# A nanobody interface on an Actinomycetaceae HD domain-containing protein

The nanobody covers a largely helical surface of an HD domain-containing protein from Actinomycetaceae, where basic side chains lie among serines and hydrophobic residues, bordered by loops. All structures and binding outcomes described here come from computation, and none is measured.

Target sequence: MMVSAHEAFEPALEFVRRHLLSDERVVDGKTVSASSRRYRFEHSLRVARIGRLVAQGEGLDEHLLALGCLLHDVGKFDAQRPVDHGRAGALSANDFLQELGLADSQRLEIVQGIAMHTDDLWNPRPDDEGTCCDSTGRPYLVFDHEPSVLAQSIGDCDNIDRFGAYRVADTLKYVKFLELSTDQQRSWLSSYQTKLDRLWEQECSTATATRLWREAVDVQRAFFGRLATEVTA

Starting nanobody: EVQLLESGGGLVQPGGSLRLSCAASGRTDDIDSMAWFRQAPGKERELVSEINSDGRRLYADSVKGRFTISRDNSKNTLYLQMNSLKPEDTAVYYCNAEVMRRPGLREYWGQGTLVTVSS

Here is the predicted structure of the unmutated complex.
């Protein structure tokens, strides 16, 4: 019994909801907070929407890319090392999609993209800084081919979401901006604007993703540029 | 791909000094910035000090004037000189590196080194 990528989206949404929101998770002996789980679920929805935009702009399979994007972080709380959560998620997504009846070629294409989205390695190796197995002892997937453009786009879509407007709030909290002296605020803003310029120069796997990436970074550049003019020494 | 190993933590009396080290290894040529964070029991992890790719340094208000961050590029090592230590400086100190990766940034964390300031 075969399902299309379009038909798979709603079952995948419920699968992701269960894994990120409903199931209690413990990492390093601590329960993962409800807010952290909610953020991860909502992030997955936004990345799926970005995936549709990239696919539309590039003539890629919109339903398949959105599906891979939706599933990309399902393993977030299942890995011993943060770098391994894409690899752990690939195992869970692979099982789910195989049982659901997605065509093997489509399943393997997006599962490779999920596995690699956390680092530059297109084929995770057992001797990476992470582990060769998930927390239950299952070996991570290994691939014998280079990732497609669609598979590479999963990571692009993830990064587009991570570097837009949501990141402004995280960044201000991260540096405790309001607790810095005016001189430190000004100095940090100067360095951060330079960092944003360097991020802006980066390219994604596709022209559409590169445009969306630059649009996301431009939101931050506008905000921090304005903030820098408001802060006086 | 980047590994960070902290050292130099320990038990010290108020007013004392410690020097933390963080050795970076692996693909270190892409490191954009490095930082020290700390997490006291029951508190959120907080930024202590950062050194950016342009050499500018940032210090949390609570440590400014007492702590000095520095980086030895020839050894790929980050340092935190901690002087005039206070009991409120007690925490696990973590090394952090941000690596410029296409697209975006990747964060790498050390496992931490414990600093205890008590009489």
């Amino acid at each position: 019994m075969m399902v299309s990528a379009h038909e798979a989206f709603e079952p995948a949404l419920e699968f992701v909801r269960r894994h990120l929101l409903s199931d209690e998770r413990v990492v390093d002996g601590k329960t993962v907070s409800a807010s952290s789980r909610r953020y991860r679920f909502e992030h997955s929805l936004r990345v799926a929407r970005i995936g549709r935009l990239v696919a539309q702009g590039e003539g890629l399979d919109e339903h398949l890319l959105a599906l891979g994007c939706l599933l990309h972080d399902v393993g977030k709380f299942d890995a011993q090392r943060p770098v391994d959560h894409g690899r752990a998620g690939a195992l869970s997504a692979n099982d789910f999609l195989q049982e659901l009846g997605l065509a093997d070629s489509q399943r393997l294409e997006i599962v490779q993209g999920i596995a690699m989205h956390t680092d530059d390695l297109w084929n995770p190796r057992p001797d990476d800084e992470g582990t060769c197995c998930d927390s239950t002892g299952r070996p991570y997937l290994v691939f014998d081919h280079e990732p497609s453009v669609l598979a590479q786009s999963i990571g692009d879509c993830d990064n587009i979401d991570r570097f837009g407007a949501y990141r402004v709030a995280d960044t201000l909290k991260y540096v405790k901006f309001l607790e810095l002296s005016t001189d430190q605020q000004r100095s940090w803003l100067s360095s951060y604007q330079t960092k944003l310029d360097r991020l802006w120069e980066q390219e994604c796997s596709t022209a559409t993703a590169t445009r969306l990436w630059r649009e996301a970074v431009d939101v931050q550049r506008a905000f921090f540029g304005r903030l820098a003019t408001e802060v006086t020494a | 791909e980047v590994q960070l190993l902290e050292s130099g933590g320990g038990l010290v009396q108020p007013g004392g000094s410690l020097r933390l080290s963080c050795a970076a290894s692996g693909r270190t040529d892409d490191i954009d910035s490095m930082a020290w964070f700390r997490q006291a029991p029951g508190k959120e992890r907080e930024l202590v000090s950062e050194i950016n790719s342009d050499g500018r340094r940032l210090y949390a208000d609570s440590v400014k004037g007492r702590f000095t961050i520095s980086r030895d590029n020839s050894k790929n090592t980050l340092y935190l000189q901690m002087n005039s230590l206070k009991p409120e400086d007690t925490a696990v100190y973590y090394c952090n590196a941000e690596v410029m990766r296409r697209p975006g940034l990747r964060e790498y964390w050390g496992q931490g080194t414990l600093v205890t300031v008590s009489s």

Numbering is sequential along each chain and follows no antibody scheme. Residues belong to the nanobody unless assigned to the target. Each mutant is compared with its parent, the best design at that point.

## CDR2 and CDR1 along the target helix

Asn52Asp, in CDR2, has a strongly negative predicted effect. Asn52 only grazes target Ser191, whereas aspartate hydrogen-bonds to it. Elsewhere, some packing is gained and Lys64 leaves target Gln184. The new bond may not repay the cost of stripping water from a carboxylate.

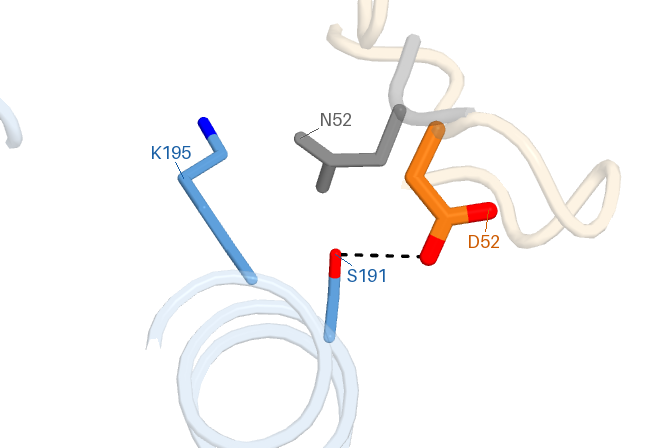
Asn52Asp beside target Ser191 and Lys195, with the old side chain gray, the new one orange and target residues blue. Throughout, dashed lines are the polar contacts of just the one model drawn; the text follows the consensus of the predictions, so the two can differ.

The CDR1 mutant Asp29Ser/Asp32Asn ranks far worse. Position 29 has no lasting target contact in either form. Position 32 exchanges salt bridges with target Lys195 and Arg198 for a hydrogen bond to that arginine, and framework residues Glu46, Leu47 and Lys64 lose contacts. This comparison cannot assign the penalty to either mutation.

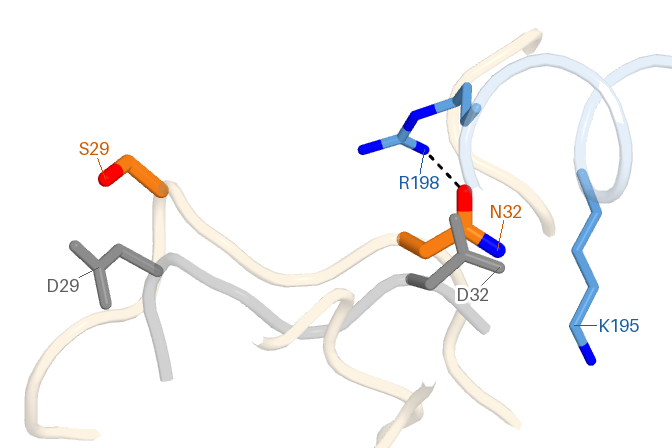
Asp29Ser/Asp32Asn with target Lys195 and Arg198.

## The CDR3 turn and the CDR2 edge

Gly104Phe is expected to reduce affinity sharply. The CDR3 glycine hydrogen-bonds through its backbone to target Gln202, while the mutant cannot be placed reliably. The turn may need glycine's flexibility or small size.

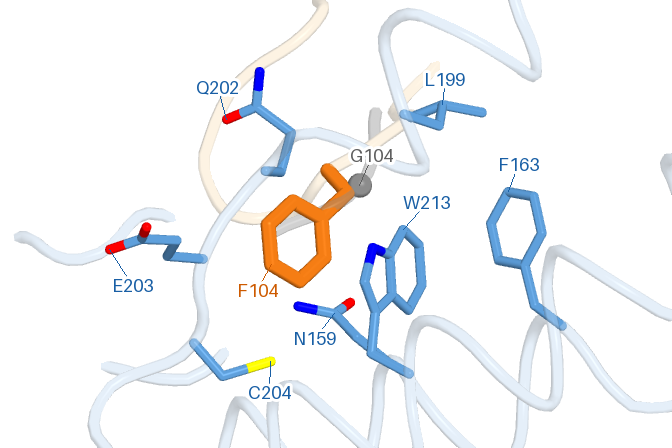
Gly104Phe amid target residues including Phe163, Gln202 and Trp213.

Arg56Asn, in CDR2, ranks better and becomes the parent. Arginine hydrogen-bonds to target Ser190; asparagine instead rests against target Ser187, bonding to its backbone and to target Ser191. A short, neutral amide appears better matched to these nearby polar groups.

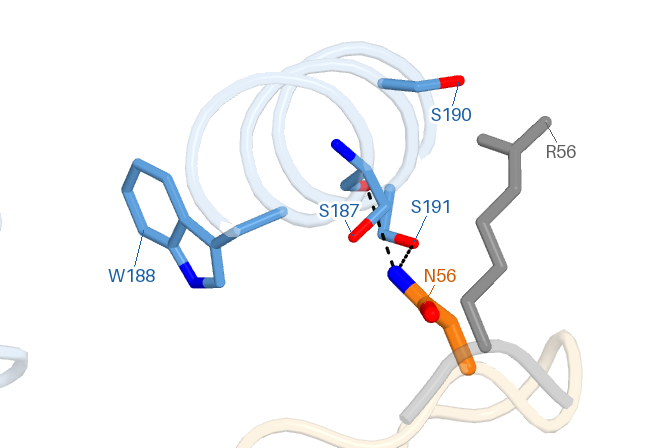
Arg56Asn with target Ser187, Trp188, Ser190 and Ser191.

## CDR1 and CDR3 at the basic and hydrophobic patches

For Asp32Tyr, the predicted effect is negative. The ring lies against target Lys195 and Arg198, replacing aspartate's salt bridges, and framework residues Glu44, Glu46 and Leu47 lose contacts. The added packing apparently fails to offset these combined losses.

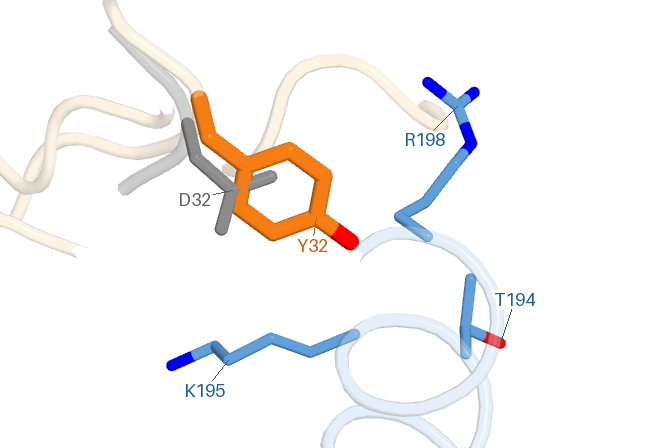
Asp32Tyr beside target Thr194, Lys195 and Arg198.

Leu105Phe, in CDR3, ranks worse. Phenylalanine keeps leucine's packing with target Phe163 and Leu199 and also reaches target Lys195. The contacts do not explain the decline, although a rigid ring may crowd the site.

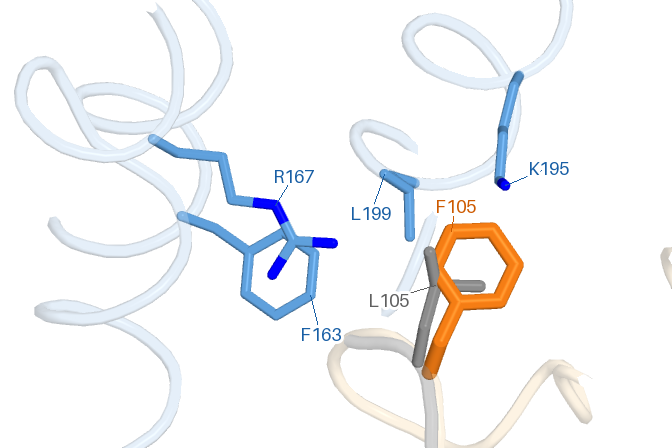
Leu105Phe with target Phe163, Arg167, Lys195 and Leu199.

Pro103Val is expected to enhance affinity and is carried forward. Valine preserves the backbone hydrogen bond to target Asn159 and the packing with target Cys204 and Trp213, while also nestling against that asparagine. Although Glu44 loses a salt bridge, Glu98 gains one with target Arg167, and the Arg101 and Leu105 backbones bond to target Gln202 and Arg162, respectively. Releasing proline's constraint may let CDR3 settle more closely.

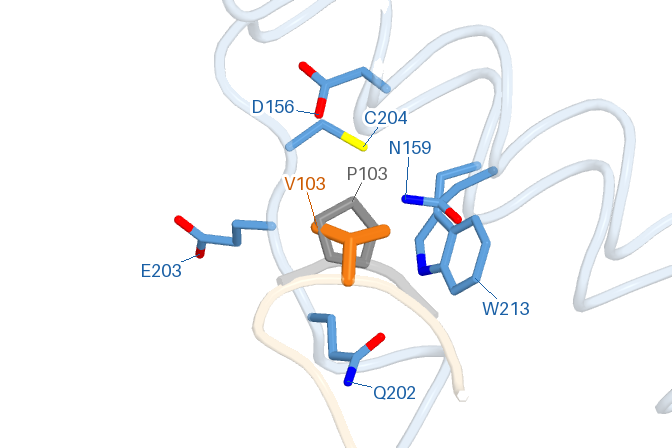
Pro103Val among target residues including Asn159, Cys204 and Trp213.

## CDR2 around target Trp188

The predicted effect of Glu50Ala/Asn56Asp is strongly negative. Position 50 loses its faint contact with target Trp188. Asp56 only brushes target Ser187, giving up the amide's hydrogen bonds, and Glu46 and Glu98 lose salt bridges while Glu44 regains one. Aspartate's side chain cannot donate to a backbone carbonyl, which may contribute, but neither mutation is tested alone.

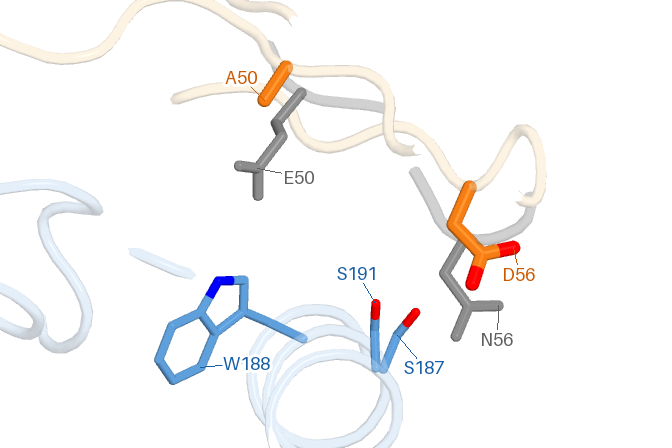
Glu50Ala/Asn56Asp with target Ser187, Trp188 and Ser191.

Leu58Phe is expected to reduce affinity. Leucine fits against target Leu180 and Trp188, whereas phenylalanine merely skims target Gln184. The Glu98 salt bridge to target Arg167 also disappears. This hydrophobic patch seems to suit a branched aliphatic group better than a flat ring.

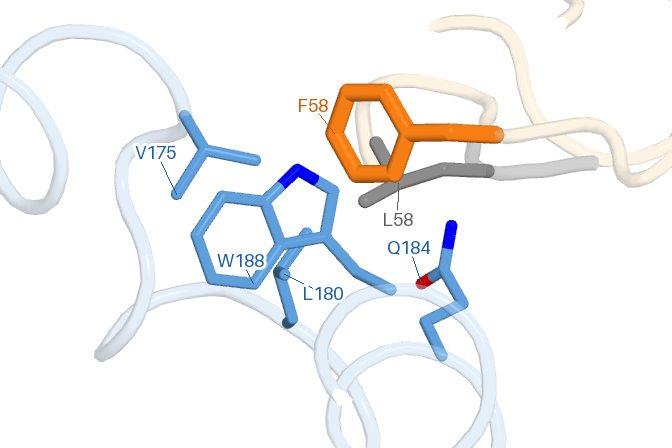
Leu58Phe with target Val175, Leu180, Gln184 and Trp188.

## The flanks of CDR3

Met100Phe ranks about level with the parent, which is retained. Either side chain lies against target Arg198 and Leu199, suggesting some freedom in hydrophobic shape. Surrounding changes may balance out: Arg101, for example, replaces Arg102 in pairing with target Asp120.

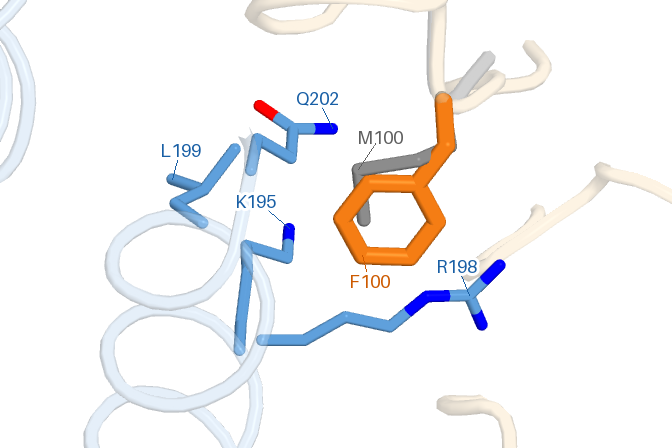
Met100Phe beside target Lys195, Arg198, Leu199 and Gln202.

Glu107Asp has a neutral predicted effect and is not kept. Shortening the acid removes a marginal contact with target Tyr174, while Arg106 gains packing against target Arg162. Position 107 appears peripheral.

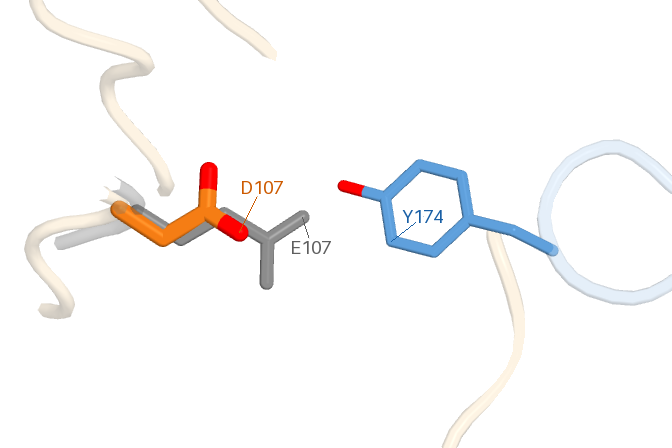
Glu107Asp near target Tyr174.

## CDR2 at target Ser191

Asn52Tyr is expected to leave affinity about unchanged, so the parent stands. Asn52 now rests against target Ser191; tyrosine retains that contact and adds packing and a hydrogen bond with target Trp188. There seems to be room for a ring, though its extra contacts bring no predicted benefit.

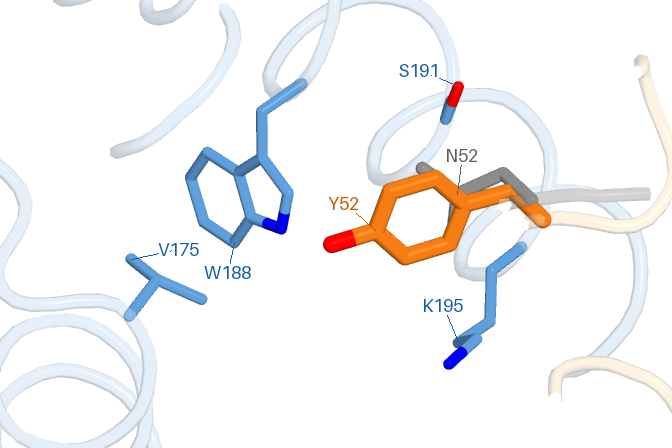
Asn52Tyr with target Val175, Trp188, Ser191 and Lys195.

Asn52Asp/Glu107Asp ranks worse. Asp52 again hydrogen-bonds to target Ser191, Asp107 loses touch with target Tyr174, and Asn56 loses its bond to the backbone of target Ser187. Because Glu107Asp alone is neutral and Asn52Asp is unfavorable in the starting design, the charge at position 52 is the likelier cause.

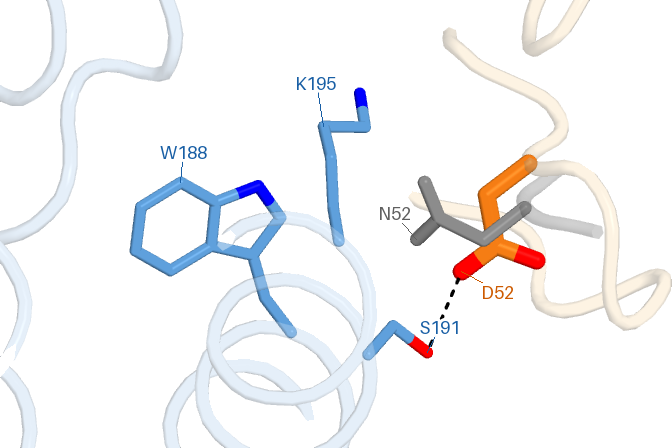
Asn52Asp with target Trp188, Ser191 and Lys195.

## CDR1 and CDR3 around target Lys195 and Leu199

For Asp32Asn alone, the predicted effect is neutral, and the parent is unchanged. In place of salt bridges, asparagine leans on target Lys195 and hydrogen-bonds to target Arg198. Asp30 now pairs with that arginine, possibly compensating. The earlier Asp29Ser/Asp32Asn penalty may therefore reflect Asp29Ser, the combination or the different parent.

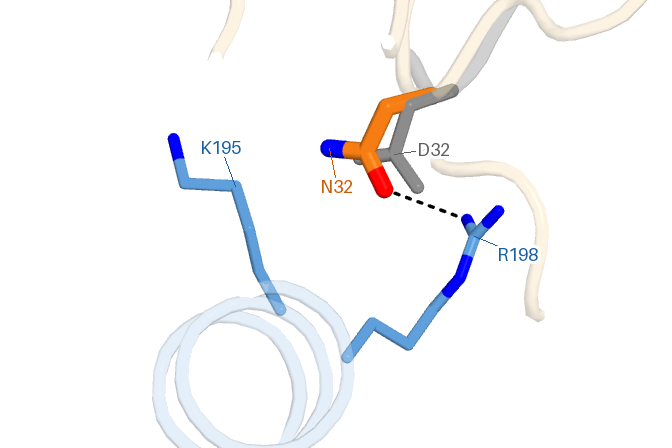
Asp32Asn beside target Lys195 and Arg198.

Asp32Trp/Leu105Thr ranks better and becomes the parent. Tryptophan trades aspartate's salt bridges for packing along target Ser191, Thr194 and Lys195, while Asp30 takes over target Arg198. Threonine keeps the backbone bond to target Arg162 but sheds leucine's packing with target Phe163, Lys195 and Leu199. Glu1 and Arg27 gain contacts with target Val83 and Asp119, respectively, and Asn56 loses hydrogen bonds. Broader CDR1 packing or a less crowded CDR3 could explain the gain, but neither mutation is isolated.

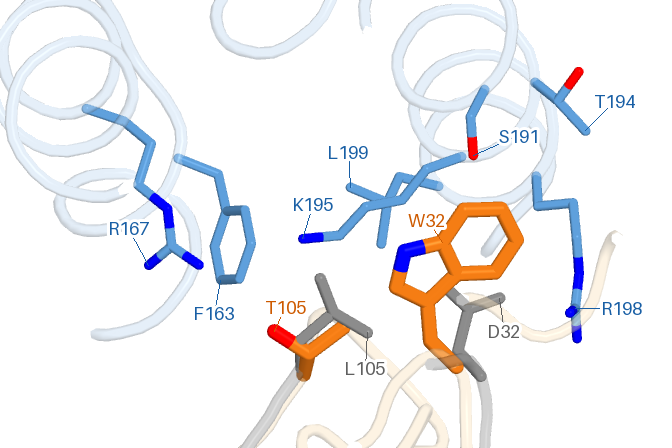
Asp32Trp/Leu105Thr with target residues including Phe163, Ser191, Thr194 and Lys195.

Gly104Ser has a strongly negative predicted effect. The parent's glycine backbone bonds to target Gln202, but the mutant's binding geometry is uncertain. Since even serine fares poorly, the turn probably needs a backbone conformation or close approach that only glycine allows.

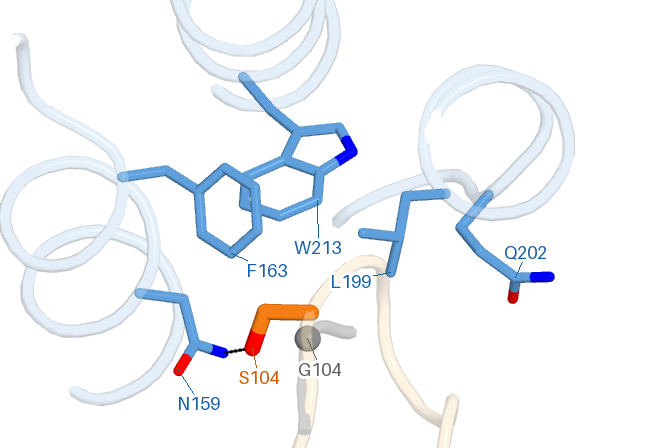
Gly104Ser with target Asn159, Phe163, Leu199, Gln202 and Trp213.

Thr105Arg is expected to reduce affinity greatly. Threonine's backbone bonds to target Arg162, whereas no dependable arrangement emerges with arginine. A long cation may be both crowded and repelled near target Arg162, Arg167 and Lys195.

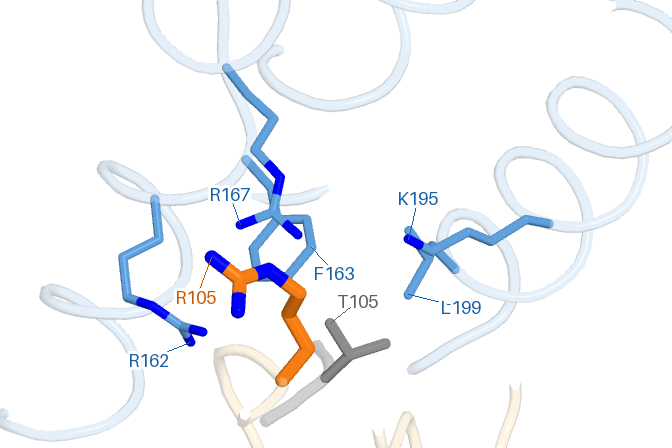
Thr105Arg laid onto the parent's pose, with target Arg162, Phe163, Arg167, Lys195 and Leu199.

## The interface as a whole

The best design overall carries Asp32Trp/Arg56Asn/Pro103Val/Leu105Thr. It ranks far better than the starting nanobody, and its interface is predicted with confidence.

Final sequence: EVQLLESGGGLVQPGGSLRLSCAASGRTDDIWSMAWFRQAPGKERELVSEINSDGNRLYADSVKGRFTISRDNSKNTLYLQMNSLKPEDTAVYYCNAEVMRRVGTREYWGQGTLVTVSS

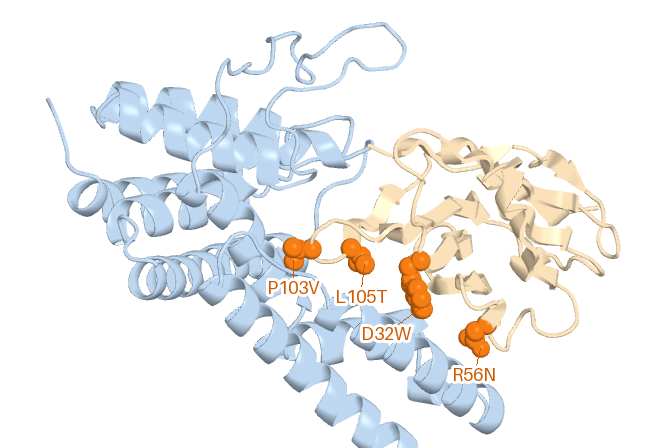
The final complex, with the target pale blue, the nanobody pale orange and side chains that differ from the start as orange spheres.

In CDR3, the predictions favor valine over proline at 103, against target Asn159, Cys204 and Trp213, followed by glycine at 104 and a modestly sized residue at 105. Position 100 accepts methionine or phenylalanine. Salt bridges frame this loop in the model: Glu98 with target Arg167 and Lys195, Arg102 with target Asp120 and Asp156, and Arg106 with target Asp158.

Along the target helix, they favor a neutral residue at 52, a short amide at 56 and leucine at 58. Tryptophan at 32 is supported only together with threonine at 105, with Asp30 supplying the acid for target Arg198. Framework residues Phe37, Leu47 and Glu46 complete the interface at target Tyr174, Val175 and Lys176.

The predictions disfavor replacing Gly104, as well as phenylalanine or arginine at 105, aspartate at 52, phenylalanine at 58, tyrosine alone at 32, and the pairs Asp29Ser/Asp32Asn and Glu50Ala/Asn56Asp. On this surface, an added contact does not by itself raise predicted affinity.